The starting design was a nanobody, modelled with its CDR3 loop lying across the target and its CDR2 resting on a neighbouring patch. The target was a uracil-DNA glycosylase-like domain-containing protein from Pseudomonadota. All structures and binding effects described here were predicted, and none was measured.

The target sequence: MMKDLNLSNSLFKGYNDKHGLMICGYEWGWSKADEAAYVAGEYKLPENKIDHTFANKSLYFGEQAKKWRYDNTIKNWFEMWGHPLDENGLGGAFEKSLVQTNWAATQGNTIDNPDKFTQPEHIDNFLYHIEKLRPKVILFMGSRLADFLNNQNVLPRFEQLVGKQTKPLETVQKEFDGTRFNVKFQSFEDCEVVCFPHPSASRGLSYDYIALFAPEMNRILSDFKTTRGFK

The starting nanobody, numbered sequentially rather than by an antibody scheme: QVQLVESGGGLVQAGGSLRLSCAASGFTISGANAWWYRQAPGKEREWVAAIYGDGGYTWYADSVKGRFTISRDNAKNTVYLQMNSLKPEDTAVYYCNVGVYVDDEREEQYWGQGTQVTVSA

Backbone model:
Amino acid sequence: MMKDLNLSNSLFKGYNDKHGLMICGYEWGWSKADEAAYVAGEYKLPENKIDHTFANKSLYFGEQAKKWRYDNTIKNWFEMWGHPLDENGLGGAFEKSLVQTNWAATQGNTIDNPDKFTQPEHIDNFLYHIEKLRPKVILFMGSRLADFLNNQNVLPRFEQLVGKQTKPLETVQKEFDGTRFNVKFQSFEDCEVVCFPHPSASRGLSYDYIALFAPEMNRILSDFKTTRGFK
Amino acid sequence: QVQLVESGGGLVQAGGSLRLSCAASGFTISGANAWWYRQAPGKEREWVAAIYGDGGYTWYADSVKGRFTISRDNAKNTVYLQMNSLKPEDTAVYYCNVGVYVDDEREEQYWGQGTQVTVSA
């Protein structure tokens, strides 16, 4: 029986259905504005799904989606890295190349049992999405996700899908007067991986700190656009 | 005082063995991930081995696989690197790195000062 893909935005043939840029968090959350009202049933969604991008979820979810802090934080990061996401309509090729999912298909709002995410069902969910979508870039939105990727029950299977490591996991912490966090980098033959602290659950994380990584992220995003033939 | 201290380096003939230790003080390594890196003169630092959590999941660079073994002893708050069948190309300063989560998303990274390993032909 075929598993369904658990995605937060539409698939666009030739853009994100293969070789896109994947945004991947832990799981769906209750405490995040992005989903609290939706899960509570406060909105009536159209019977048929309307095509929408990560950058403009309001096309399907309505005006409340414009207030989702997780999404807005990530959009601000893209702007600070020099790759702003067009929020008008479906945008262009770059916006259509993004696909959002989570490691697990479950719901939760804290990471109070990190061993949960290395259970077989969650590993299988993540790797199923990698198998089907074959992303060229993965942006993890949660510091522990790179650790889960490098678990011995995950990494060999991930390498079967995207090729062998060409650069192993590297943890980077930059000089900063405020609270510092790790940003982690890892390269595979067919995929670049970057792991950020969670955009809305990382206490003390500032835009000024994330902006320090603009050189690295500009290189990665520019290479992605070149590889995909985008402007 | 929070620190990691590597020890056990030295001069050894090719084919020989060394055991490196990485002792933590001021924090516990229980539950933490740990890594060994090495850096030869004029070269970039390279990853050697990793041990993830208390479950003892280990992973190795291709160049050392089958010859090196990373391990931990949480009671002694120490990470080890057993290096067998040493080759001259293993000559480097070896560094221990431990990451400890201090909350859900913030991980403190600790590094040792390094210990020299020199393998003579």

In the binder's CDR3, Tyr101 hydrogen-bonded to the target's Ser143, Asp147 and Lys184, and Glu105 to the target's Tyr26, Ser143 and His198. The backbone of binder residues Asp103 and Asp104 bonded to target Arg144, while binder Glu107 formed a salt bridge with target Lys184. In CDR2, Tyr52 lay against the target's Asn150, Tyr57 against its Gln152, and Trp59 against its Leu155 and Gln165. Framework residue Trp47 rested on target Pro168.

The first variant changed the binder's tryptophan 59 to valine, and was predicted to improve binding. The small valine gave up target Leu155 and only grazed Gln165, while binder Glu107 lost a hydrogen bond to target Asn182. Lost contacts do not explain a gain, although the bulky indole may have been an awkward fit. This variant became the current lead.

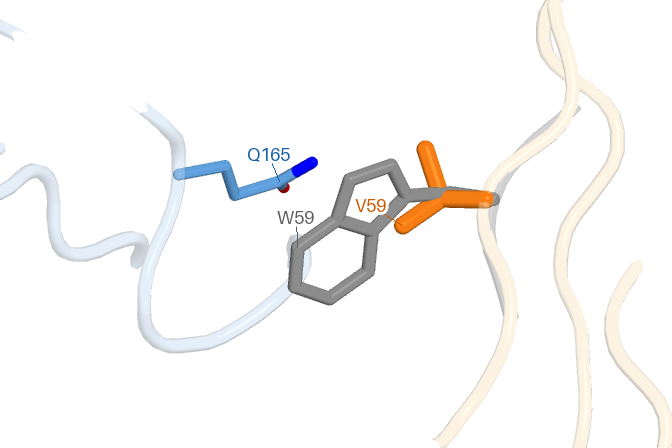
Tryptophan 59 to valine beside target Gln165, with the old binder laid onto the new pose, the old side chain gray, the new one orange and target residues blue. Only one of the repeated predictions is pictured each time, with dashes for its possible hydrogen bonds; the text follows the consensus of the predictions, so the two can differ.

Changing tyrosine 52 to asparagine together with valine 59 to leucine reduced predicted binding. The tyrosine had leaned on the target's Asn150 and Leu169, whereas asparagine offered a hydrogen bond to the Asn150 backbone. Leucine reached target Pro168. Losing the aromatic surface may have outweighed these gains, but the two mutations were not separated.

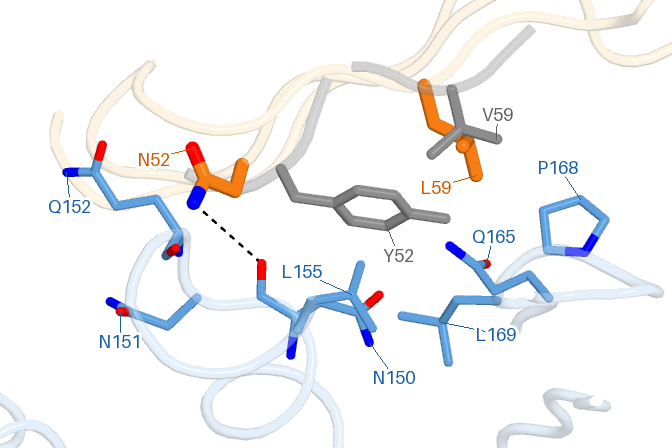
Tyrosine 52 to asparagine and valine 59 to leucine, with target Asn150, Gln165, Pro168 and Leu169.

Next came aspartate 103 to asparagine, which scored below the current lead. The backbone hydrogen bond from this position to target Arg144 dwindled to a glancing contact, though binder Arg106 gained packing on target Thr179. Since the two side chains have similar shapes, the negative charge may have helped hold the loop near the positive arginine.

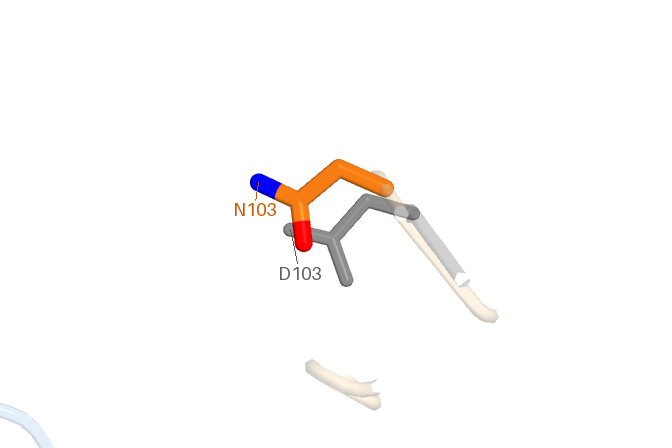
Aspartate 103 to asparagine, with no target residue near enough to be drawn.

In CDR1, asparagine 33 to aspartate was predicted to impair binding severely. The asparagine had just brushed target Asp147, and the mutant could not be placed on the target with confidence. A likely reason is repulsion between two neighbouring carboxylates.

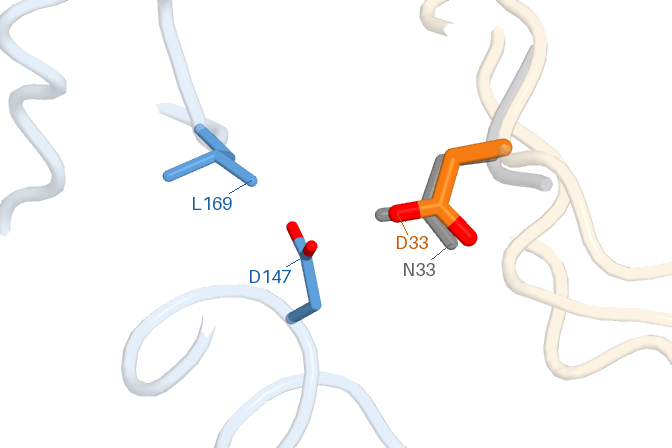
Asparagine 33 to aspartate, with target Asp147 and Leu169.

Back in CDR2, tyrosine 57 to glutamate was predicted to destabilize the complex. In the current lead, the ring covered the target's Gln152, Leu155 and Pro156, of which glutamate kept only Gln152. A charged group probably suited this partly hydrophobic patch poorly.

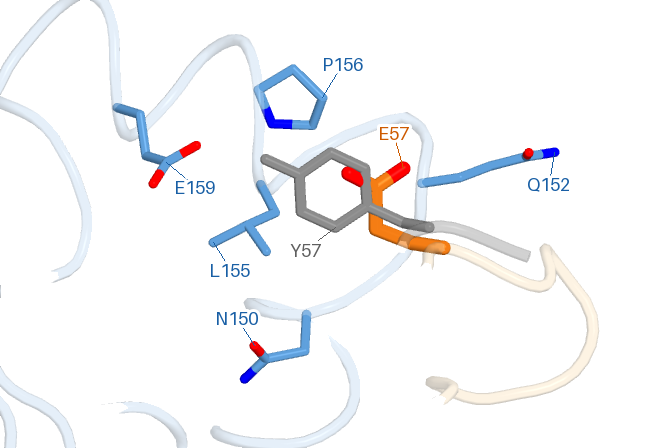
Tyrosine 57 to glutamate, with target Gln152, Leu155, Pro156 and Glu159.

With tyrosine 57 to serine, predicted binding was essentially unchanged. Serine traded the ring's packing for a hydrogen bond to the backbone of target Gln152. The ring therefore seemed replaceable, suggesting that glutamate had suffered from its charge or from lacking a compensating bond. The current lead kept its tyrosine.

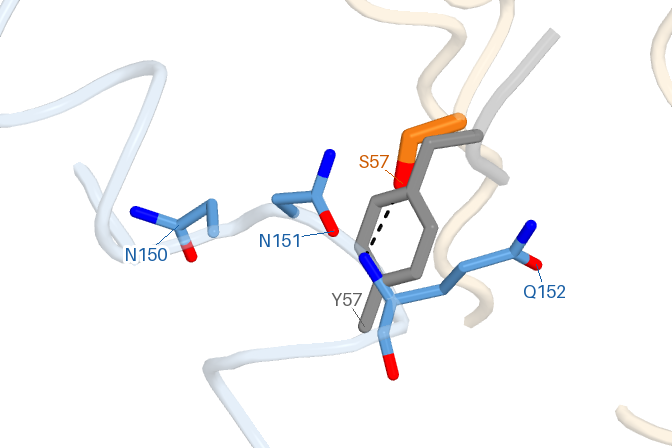
Tyrosine 57 to serine, with the old binder laid onto the new pose beside target Asn150, Asn151 and Gln152.

A variant combining tryptophan 35 to methionine with glutamate 105 to leucine scored far below the current lead. No reliable binding arrangement emerged. Binder Trp35 had only skimmed target Leu169, but Glu105 had hydrogen-bonded to the target's Tyr26 and Ser143 side chains and its Ser143 and His198 backbone. A leucine side chain can make none of those bonds, so it was the likelier cause, though neither mutation was tried alone.

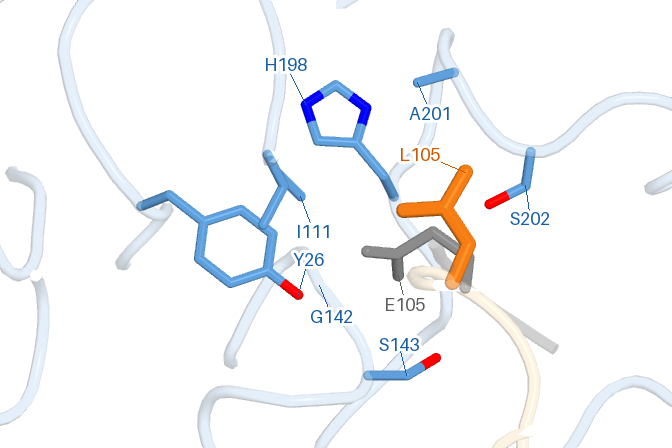
Glutamate 105 to leucine, among target Tyr26, Gly142, Ser143, His198 and Ser202.

Pairing tyrosine 57 to tryptophan with glutamate 107 to asparagine sharply reduced predicted binding. Again the binder's position was uncertain. Neutral asparagine could not keep the salt bridge to target Lys184, even if it removed a like charge near target Asp147, and tryptophan may have crowded the patch around target Gln152. Either mutation, or both, could have been responsible.

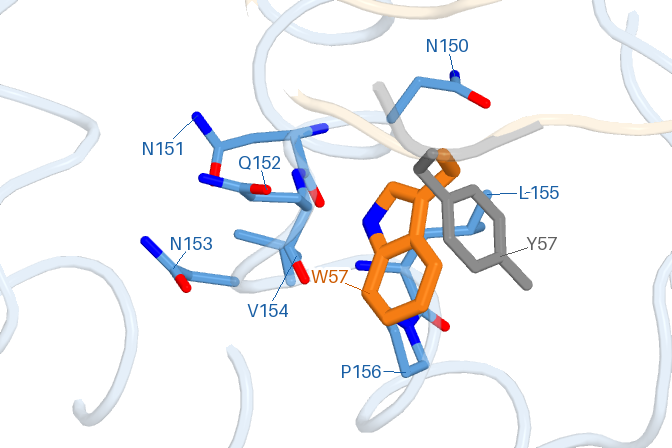
Tyrosine 57 to tryptophan, with the variant laid onto the earlier design's pose near target Gln152, Leu155 and Pro156.

Tyrosine 101 to glutamine, made with glutamine 109 to asparagine, was predicted to destabilize the complex greatly. This variant also lacked a trustworthy placement. Tyr101 had combined packing against target Arg144 with hydrogen bonds to target Ser143, Asp147 and Lys184, whereas Gln109 had simply rested on target Thr171. A flexible glutamine probably could not replace the rigid ring, though the shorter side chain at 109 may also have mattered.

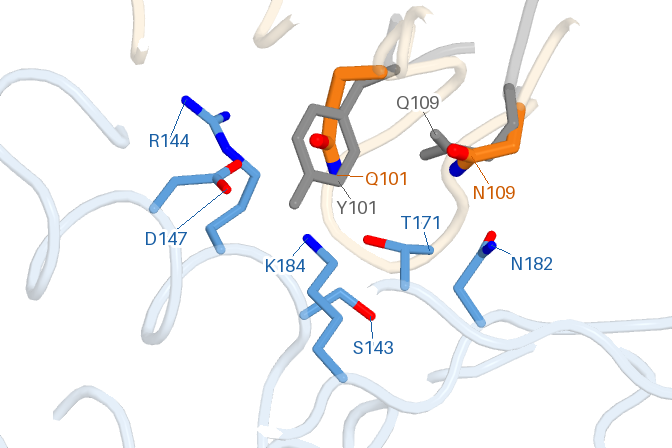
Tyrosine 101 to glutamine and glutamine 109 to asparagine, with target Ser143, Arg144, Asp147, Thr171 and Lys184.

Tyrosine 57 to isoleucine, made with aspartate 104 to arginine, was predicted to stabilize the complex. Isoleucine stayed against target Gln152 but let go of Leu155 and Pro156. Despite the charge reversal, arginine did what aspartate had done, touching target Ile111 and bonding through its backbone to target Arg144. The contacts did not explain the gain or assign it to either mutation. Both joined Val59 in the current lead.

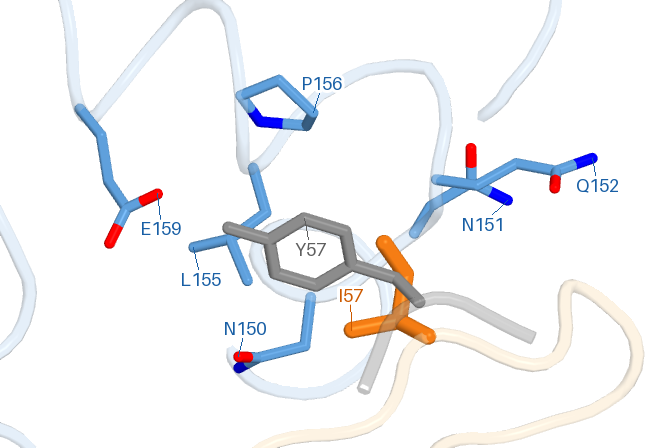
Tyrosine 57 to isoleucine, with target Gln152, Leu155 and Pro156.

The next variant carried tyrosine 101 to serine and glutamate 107 to lysine, and predicted binding fell steeply. The nanobody adopted a different pose, in which Ser101 had no lasting partner. Glu107 had engaged the target's Gln173, Arg180, Asn182 and Lys184, but lysine instead hydrogen-bonded to target Asn76 and paired with target Glu79. Removing both partners of Lys184 together plausibly undid the original fit.

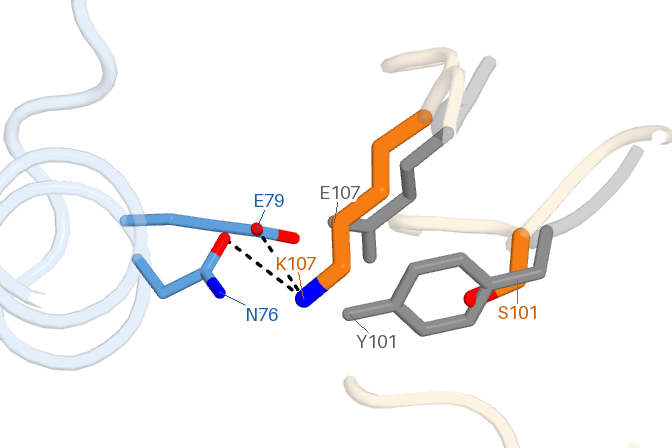
Glutamate 107 to lysine and tyrosine 101 to serine, with the old binder laid onto the new pose and target Asn76 and Glu79 drawn.

Returning arginine 104 to aspartate while changing arginine 106 to glutamate left predicted binding about the same. Position 104 kept its contacts. Glu106 still lay against target Arg180 and Phe181 but lost the hydrogen bond to the target's Arg203 backbone, while binder Val102 gained contact with Arg180. Unless opposing effects cancelled, both positions tolerated either charge. Neither mutation was kept.

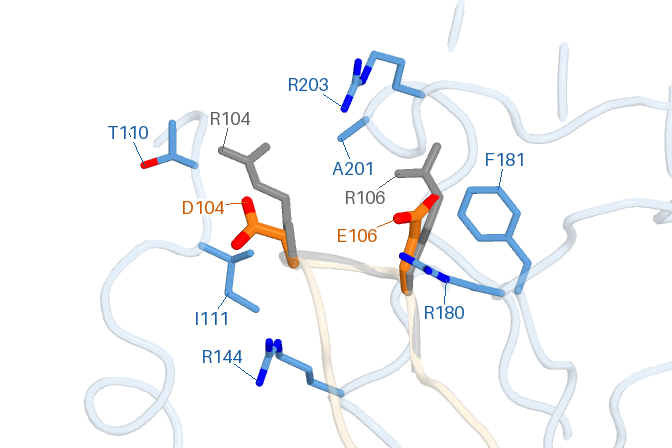
Arginine 104 to aspartate and arginine 106 to glutamate, with target Ile111, Arg144, Arg180, Phe181 and Arg203.

On its own, tyrosine 101 to glutamate was predicted to impair binding heavily. Glutamate gained a salt bridge with target Arg144 but lost the tyrosine's hydrogen bonds to target Ser143, Asp147 and Lys184. Binder Asp103 and Arg104 also lost their backbone bonds to Arg144. This single mutation showed the importance of the tyrosine in the model, and suggested that a new charge pair can cost more than it brings when it disturbs an existing network.

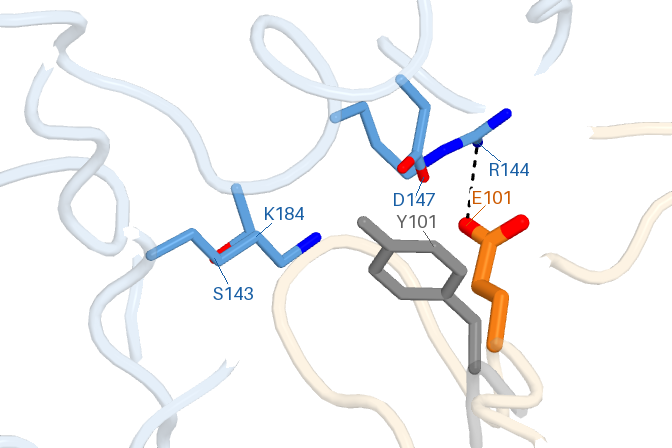
Tyrosine 101 to glutamate, with target Ser143, Arg144, Asp147 and Lys184.

In CDR2, glycine 55 to valine scored below the current lead. Valine pressed against target Gln152, which glycine had hardly reached, and binder Ile57 picked up target Leu155 and Pro156. The added contacts did not account for the decline. Perhaps the loop needed a backbone shape that glycine adopts easily and branched valine resists.

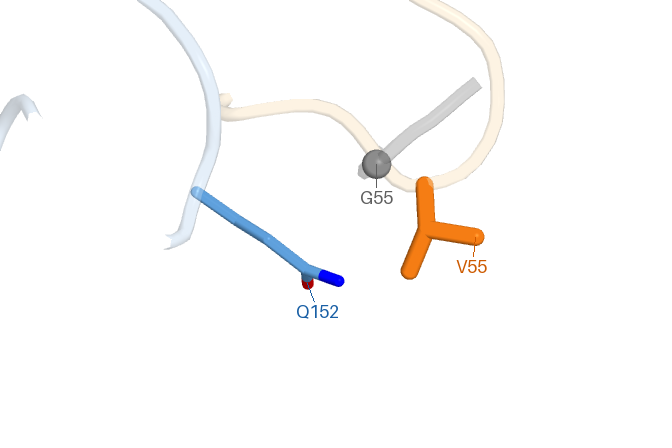
Glycine 55 to valine, beside target Gln152.

Shortening arginine 106 to serine made no appreciable difference to predicted binding. Serine still touched target Arg180, but no longer reached the target's Phe181 or Arg203 backbone. Those longer-range contacts apparently contributed little, and the current lead stayed as it was.

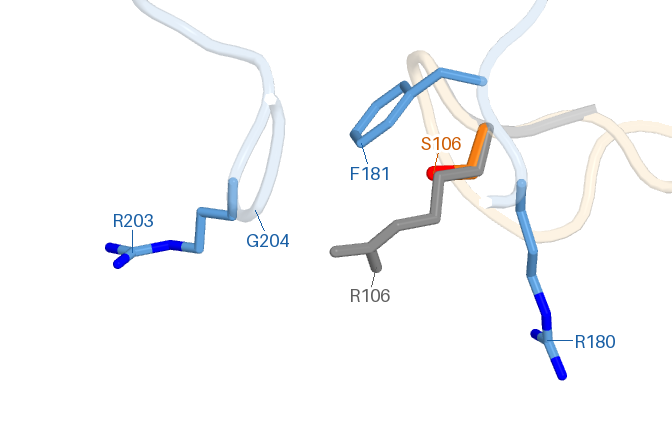
Arginine 106 to serine, with target Arg180, Phe181, Arg203 and Gly204.

With glycine 55 to glutamine, predicted binding was reduced. Glutamine both packed against and hydrogen-bonded to target Gln152, and binder Ile57 gained target Leu155. A polar and a nonpolar side chain had thus each added contacts and fared worse, consistent with a need for glycine's flexibility or small size.

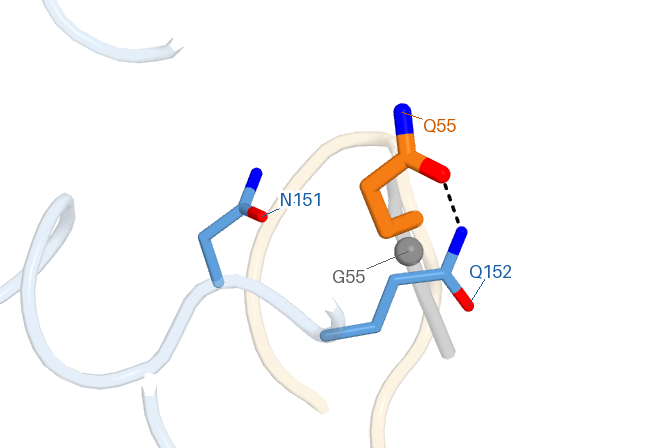
Glycine 55 to glutamine, beside target Asn151 and Gln152.

The best design overall therefore carried tryptophan 59 to valine, tyrosine 57 to isoleucine and aspartate 104 to arginine. It scored far above the starting nanobody, and its interface was predicted with moderate confidence.

Its sequence: QVQLVESGGGLVQAGGSLRLSCAASGFTISGANAWWYRQAPGKEREWVAAIYGDGGITVYADSVKGRFTISRDNAKNTVYLQMNSLKPEDTAVYYCNVGVYVDREREEQYWGQGTQVTVSA

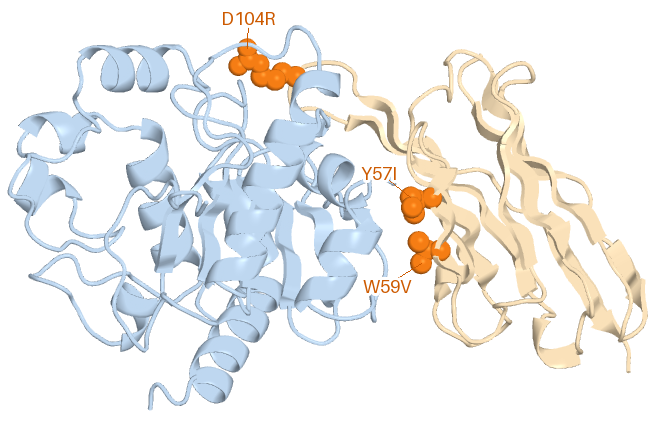
The whole final complex, with the target pale blue, the binder pale orange and the side chains that differ from the start as orange spheres.

So what did this target want from a binder? The predictions favored an interface carried by CDR3, most clearly by a tyrosine at 101 that packed on target Arg144 and hydrogen-bonded to target Asp147 and Lys184. They also favored glutamate at 105, in the polar site formed by target Tyr26, Ser143 and His198, and glutamate at 107, facing Lys184, although the evidence for those two came from paired mutations. Aspartate was preferred to asparagine at binder position 103, while 104 and 106 appeared tolerant.

Elsewhere on the binder, the predictions favored valine over tryptophan at 59, glycine at 55, probably tyrosine at 52, and an uncharged residue such as isoleucine at 57. They argued against acidic side chains at 33, 57 and 101, against stripping the polar anchors from CDR3, and against adding a side chain at 55 merely to gain contact.